Client: The target is a helix-turn-helix motif from Thermobifida: MASCADLYRLLGDQSAMTDYQMACTSLGARLREIRVAAGLSGRALAQALGWHPSKVSKLELGRQTASVEDLKAWAGACGAPGSIAELLAMRRTLETHYANWRRQLAGNPSQTSGFRRSGEAYTPAPGC

The starting design is an 88-residue minibinder: PPVPPITAEELRYIREMLGRMADFRLGITNDDDDDPDERLLFRLYDRIYALMQEARTASPEEQQRILREVIRLLERFERALARFRAKQ

Modelled complex:
């Protein structure tokens, strides 16, 4: 039987999961803004880049993460090379949130940190 | 009807599979967009994500019910992921 503290920790600390999700969709939304500002349809952009049309759609929805090369190509084809630094920064933020989420899922000795007896009184989660 | 409490083993499964969900999303490439397993994986991803957010504020009894559904969906996700990766 899972402890109340373990359940509470899993459920109460999902900010990294939300941050990762939002970073993925934010990068995609920015790519879409750049394409639309250039007056290009998704199909026209895919054709210009030699990509399958589904790649443009997936990138804009945040269902695929653009590589550094993809971001540079996108900005170049859209006539927006000045956006490259912004796009790369957003990609780095996405990677940071992914790493944070993976760390929270796999790396913390949650049982020891959730039931500390030495020096500091921790109150277990209520409602269990 | 009441549901059995989530076990420590089941909680570990949830944690492992949430990690594999994150890996799946980050690792998507420009493969063929007609893959039905890829579409299923994203539908399951979205549903599991929504259930996890709902469970955050649910009563303890509702949390157990929601997490049972999450486990069922994660088992489907795991099978679909195996099929998807076998095609790569």
């Amino acid at each position: 039987m899972a402890s109340c503290a373990d359940l509470y920790r899993l459920l109460g600390d999902q900010s990294a999961m939300t941050d990762y999700q939002m970073a993925c969709t934010s990068l995609g939304a920015r790519l879409r803004e750049i394409r639309v500002a250039a007056g290009l349809s998704g199909r026209a952009l895919a054709q210009a880049l030699g990509w399958h049309p589904s790649k443009v759609s997936k990138l804009e929805l945040g269902r695929q993460t653009a590589s550094v090369e993809d971001l540079k190509a996108w900005a170049g084809a859209c006539g927006a090379p000045g956006s490259i630094a912004e796009l790369l920064a957003m990609r780095r933020t996405l990677e940071t949130h992914y790493a944070n989420w993976r760390r929270q899922l796999a790396g913390n000795p949650s049982q020891t940190s959730g039931f500390r007896r030495s020096g500091e009184a921790y109150t277990p989660a209520p409602g269990c | 009807p009441p549901v059995p409490p989530i076990t420590a083993e089941e909680l570990r499964y949830i944690r492992e599979m949430l990690g594999r969900m994150a890996d799946f999303r980050l690792g998507i490439t420009n493969d063929d967009d007609d893959d039905p397993d890829e579409r299923l994986l994203f539908r399951l991803y979205d549903r599991i994500y929504a259930l996890m957010q709902e469970a955050r504020t649910a009563s303890p009894e509702e949390q157990q019910r929601i997490l049972r559904e999450v486990i069922r969906l994660l088992e489907r996700f795991e099978r679909a992921l195996a099929r998807f990766r076998a095609k790569q």

Where does it sit?

Consultant: Its first helix runs across target L10, L105, W101, Y98 and Y20. The following loop passes target Q64, and its second helix meets target K58, R63, Q21 and Q14. All structures and binding changes here come from computation, not measurement.

Client: Call the best design so far the baseline. Should I expect binder substitution D33E to change binding?

Consultant: Yes, it is predicted to improve, so D33E joins the baseline. Aspartate grazes target H52, S54 and K58; the longer glutamate grazes only the last two. That explains little, though binder G19 and R25 gain backbone hydrogen bonds to target R102 and T65.

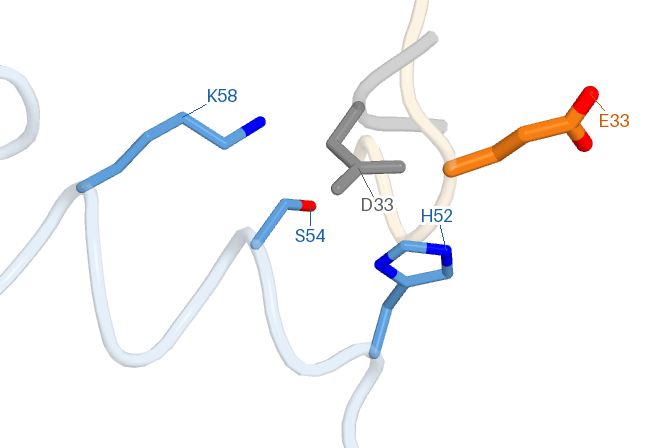
D33E near target H52, S54 and K58, with the old side chain gray, the new one orange and target residues blue. Only one of the repeated predictions is pictured each time, with dashes for its possible hydrogen bonds; some don't hold up in repeat predictions, and the text doesn't count them.

Client: Is L18E expected to enhance or reduce affinity?

Consultant: It is expected to reduce it. In the first helix, leucine rests against target L105. Glutamate only brushes target L10, and the binder shifts. A charge probably suits this hydrophobic patch poorly.

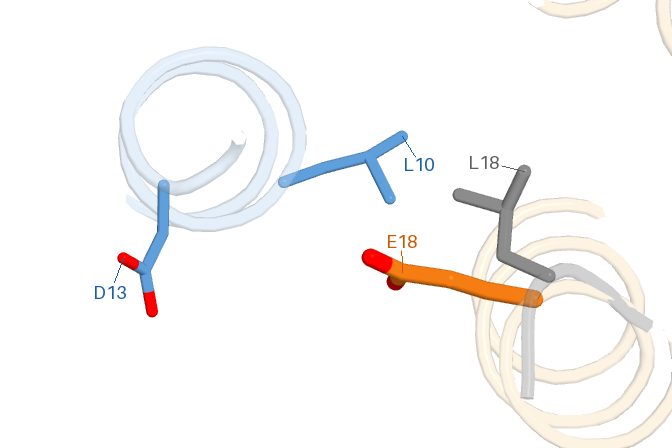
L18E near target L10 and D13, with the old binder overlaid on the new pose.

Client: Would G19D outperform the baseline?

Consultant: No, it is predicted to fall far short. This helical glycine's backbone hydrogen-bonds to target R102. Aspartate loses that bond and hardly reaches target R102 or L105, suggesting that a close backbone approach matters more than an opposite charge.

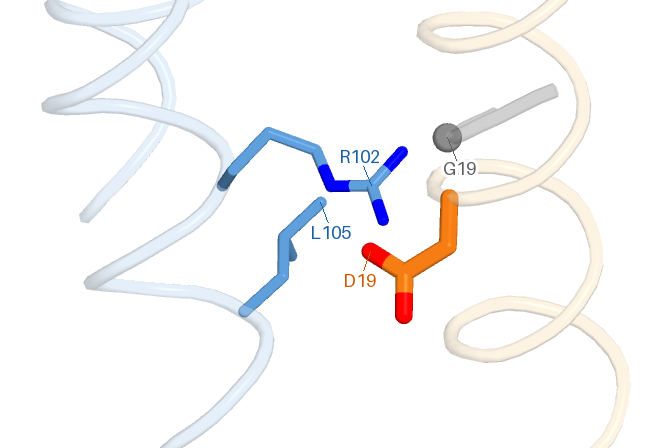
G19D near target R102 and L105.

Client: Should A22M leave binding intact?

Consultant: No, predicted binding drops sharply. Both side chains nestle against target Y20, Y98 and W101, but alanine's backbone hydrogen bond to Y20 disappears. Methionine may be too bulky for this aromatic cluster.

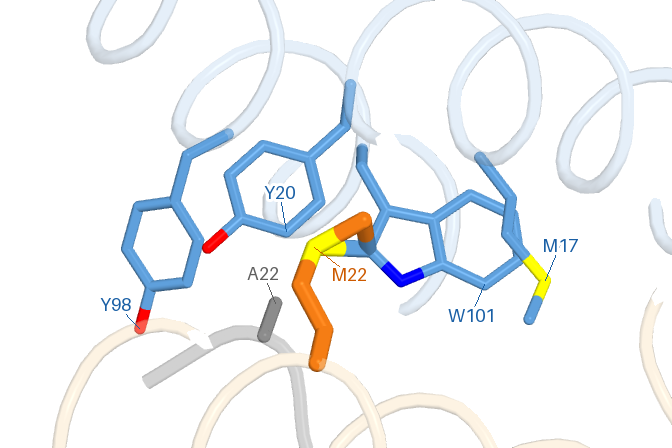
A22M among target M17, Y20, Y98 and W101.

Client: Do T29N and R56L together raise or lower affinity?

Consultant: Neither is expected, so the baseline stays. In the loop, threonine hydrogen-bonds to target Q64, which asparagine merely skims. In the second helix, leucine keeps arginine's contact with target L11 but loses Q14. These losses may be minor or offset.

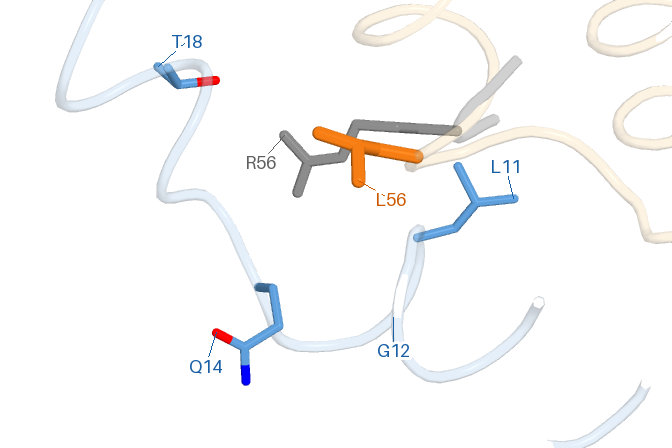
R56L near target L11, G12, Q14 and T18.

Client: Is it correct that D23A beats the baseline?

Consultant: No, it does far worse in the prediction. From the first helix, aspartate hydrogen-bonds to target Y98 and forms a salt bridge with target R102. Alanine can do neither, which likely explains the drop.

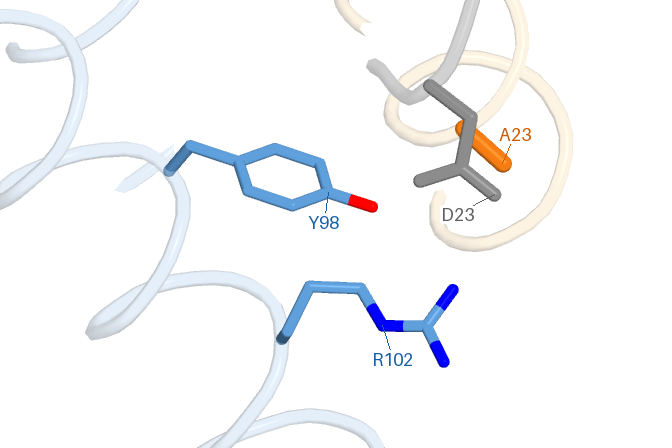
D23A near target Y98 and R102.

Client: Should I expect F42M to change binding?

Consultant: Yes, for the worse, as modelled. The second helix's phenylalanine lies against target K58, R63 and Q64; methionine keeps only R63. A broad ring seems better at covering those long side chains.

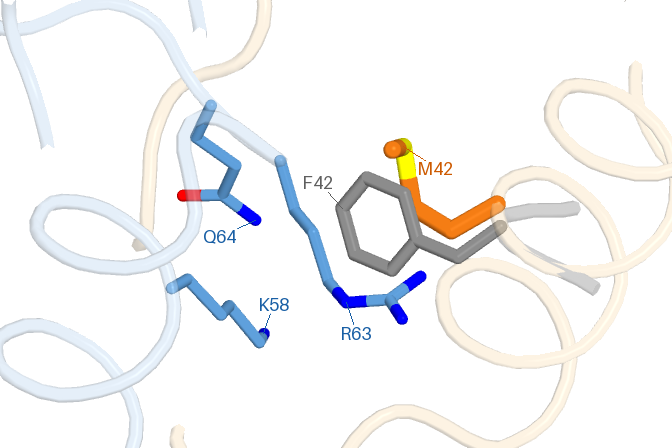
F42M beside target K58, R63 and Q64.

Client: Is L26Y likely to enhance or reduce affinity?

Consultant: It is predicted to enhance it, and is carried forward. At the first helix's end, leucine contacts target T65 and Y98, with a backbone hydrogen bond to target Y20. Tyrosine gives up T65 and that bond but lies against target Y20, L94, E95 and Y98, probably filling the space better.

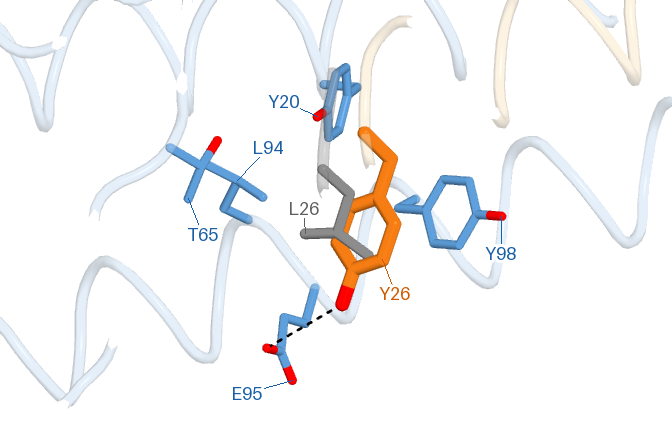
L26Y among target Y20, T65, L94, E95 and Y98.

Client: Does D34Q outperform this baseline?

Consultant: No, it is predicted to underperform. The loop aspartate forms a salt bridge with target K58, while neutral glutamine finds no lasting partner. Binder D31 also loses its salt bridge to target K55, so the charge may help position the loop.

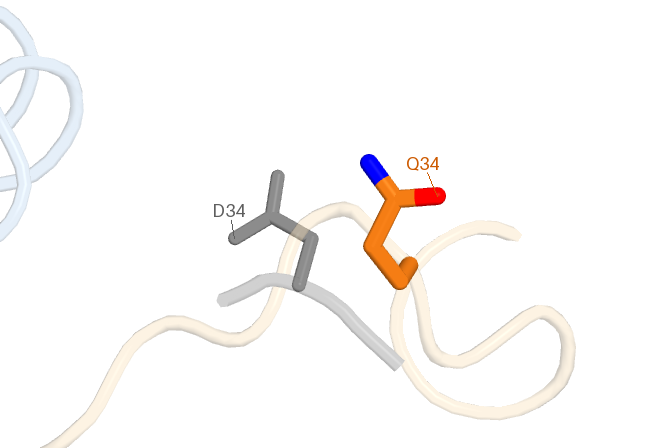
D34Q, with the old binder overlaid on the new pose and no target residue close enough to draw.

Client: Should D31A leave binding intact?

Consultant: No, computed binding weakens. Aspartate pairs with target K55 and hydrogen-bonds to target Q64; alanine offers just a backbone hydrogen bond to target K58. Again, this lysine-bearing surface appears to favor an acidic loop.

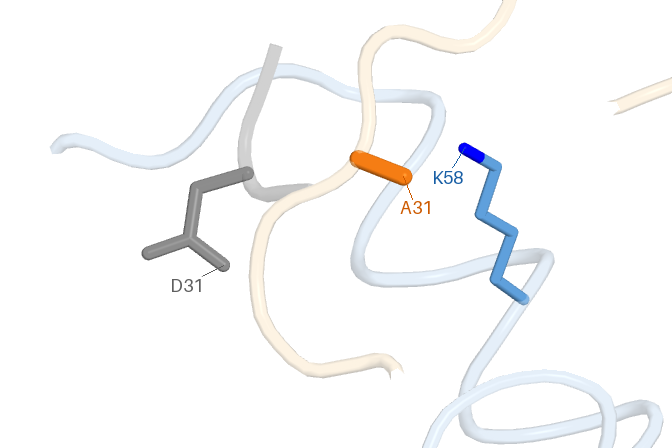
D31A near target K58, with the old binder overlaid on the new pose.

Client: Are M52I and R56L together enhancing or reducing?

Consultant: Neither, in the prediction, and they are not kept. Isoleucine retains methionine's contact with target Q14 but loses L10, while leucine swaps arginine's Q14 contact for target L11. This end of the second helix seems tolerant.

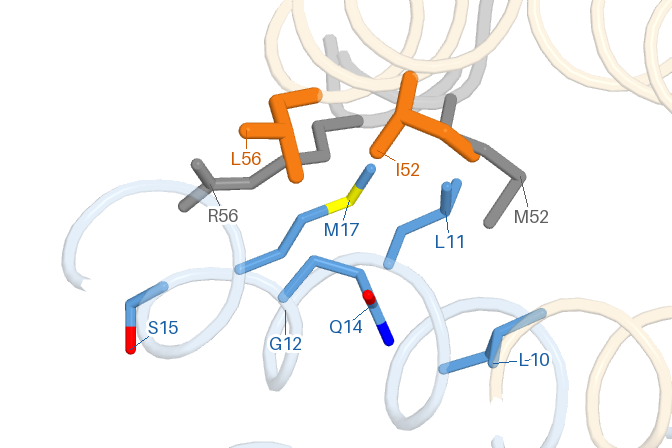
M52I and R56L near target L10, L11, G12, Q14, S15 and M17.

Client: Would I28S with T29P beat the baseline?

Consultant: Yes, the pair is predicted to bind better, and both are kept. Position 28 stays only lightly engaged near target Q64. Threonine 29 now scarcely reaches Q64, whereas proline tucks against target K55, K58, L59 and Q64. Its ring may also stiffen the loop, but this step cannot apportion the credit.

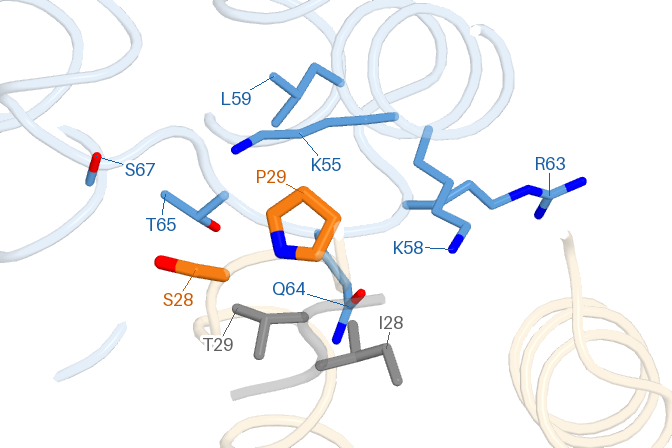
I28S and T29P near target K55, K58, L59, R63, Q64, T65 and S67.

Client: Should I14V with P29S change binding?

Consultant: Yes, it is expected to weaken. In the first helix, the shorter valine loosens isoleucine's contact with target L10, and serine loses all of proline's steady contacts. Either loss could be responsible.

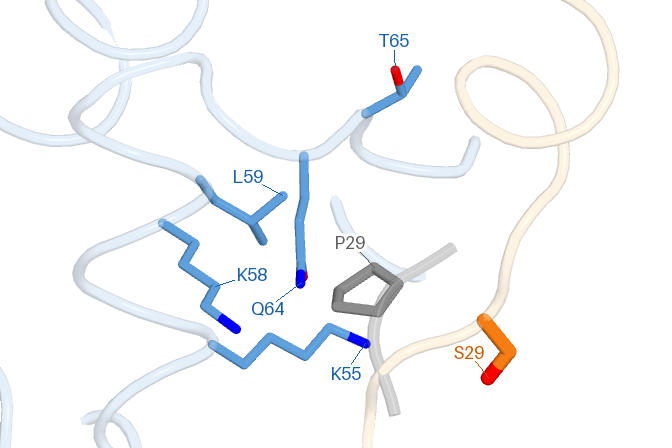
P29S near target K55, K58, L59, Q64 and T65.

Client: On the current baseline, does F42M raise or lower affinity?

Consultant: It again lowers predicted affinity. Methionine keeps target R63 but loses K58 and Q64, so the apparent preference for the ring survives the loop changes.

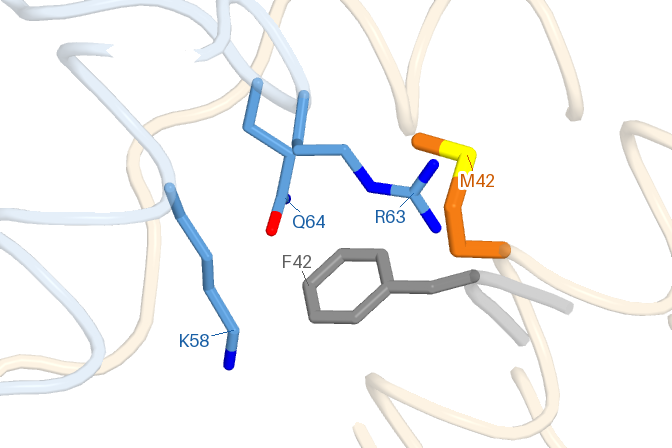
F42M beside target K58, R63 and Q64.

Client: Is P5D an advance on the baseline?

Consultant: No, predicted binding is on par, so proline stays. It touches target M1 from the binder's N-terminal loop, and aspartate makes no lasting contact. That peripheral contact looks dispensable.

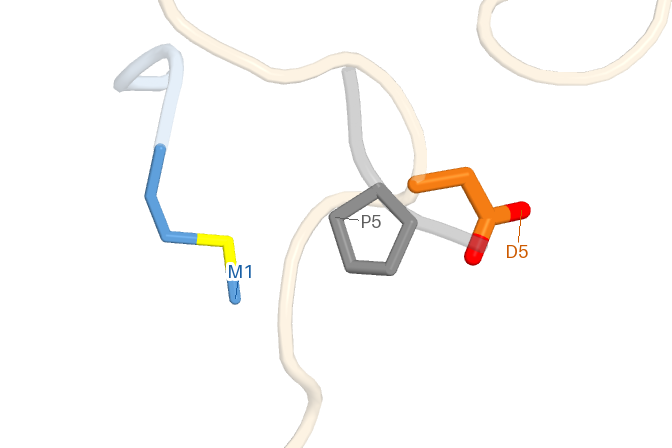
P5D near target M1.

Client: Should G27S leave binding intact?

Consultant: No, modelled binding becomes much weaker. Just after the first helix, glycine forms a backbone-to-backbone hydrogen bond with target T65. Serine loses it and only grazes target Q64 and T65. The turn may need a shape that glycine adopts most easily.

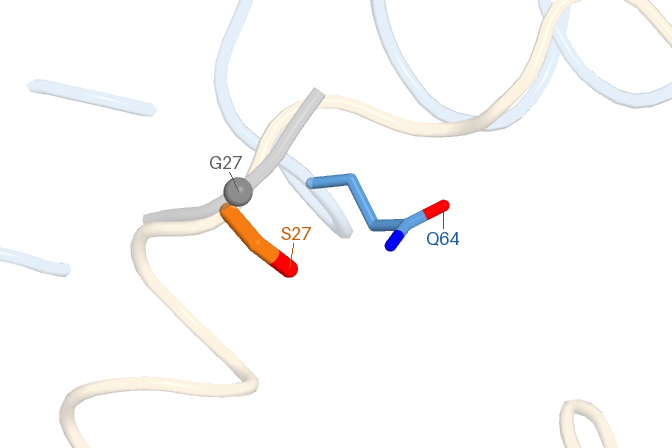
G27S near target Q64.

Client: Are Y26F and S28I together enhancing or reducing?

Consultant: They are expected to reduce affinity greatly. Phenylalanine still lies against target L94, E95 and Y98, but lacks the hydroxyl for the hydrogen bond tyrosine now makes to E95. Isoleucine loses serine's light contacts with target Q64, T65 and S67. Neither substitution can be blamed alone.

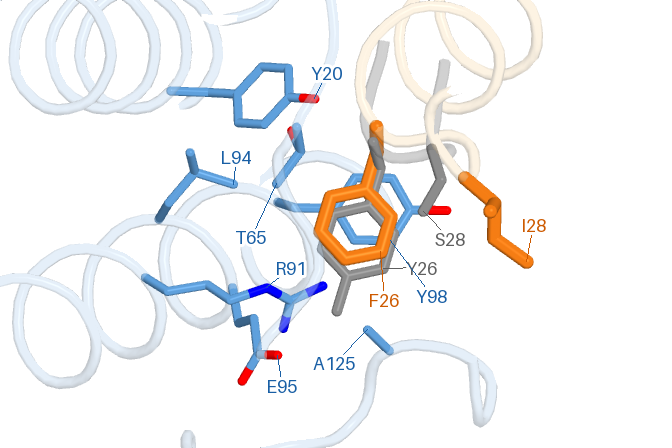
Y26F and S28I near target Y20, T65, R91, L94, E95, Y98 and A125.

Client: Which design is best overall?

Consultant: The one carrying L26Y, I28S, T29P and D33E, which is predicted to bind far better than the start: PPVPPITAEELRYIREMLGRMADFRYGSPNDDEDDPDERLLFRLYDRIYALMQEARTASPEEQQRILREVIRLLERFERALARFRAKQ

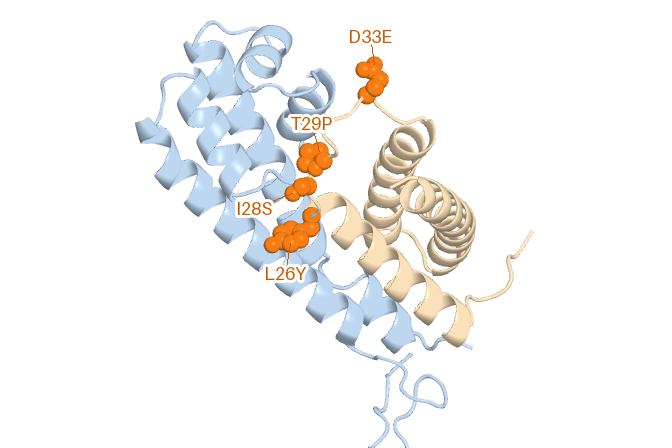
The final complex, with the target pale blue, the binder pale orange and side chains that differ from the start as orange spheres.

Client: What does this target want from a binder?

Consultant: Along the binder's first helix, the predictions favor hydrophobic L18 against target W101 and L105, and small G19 and A22 where the backbone comes close. They also favor acidic D23 for target Y98 and R102, and tyrosine at 26 against target L94, E95 and Y98.

In the binder's loop, they favor G27 for backbone pairing with target T65, S28 and P29 as a pair, acidic residues at 31 and 34 near the target's lysines, and glutamate at 33. In the second helix, they favor aromatic F42 across target K58, R63 and Q64. Binder positions 5, 52 and 56 appear more forgiving.

The predictions argue against adding charge at binder position 18, enlarging 19, 22 or 27, neutralizing 23, 31 or 34, and trading the ring at 42 for a flexible chain.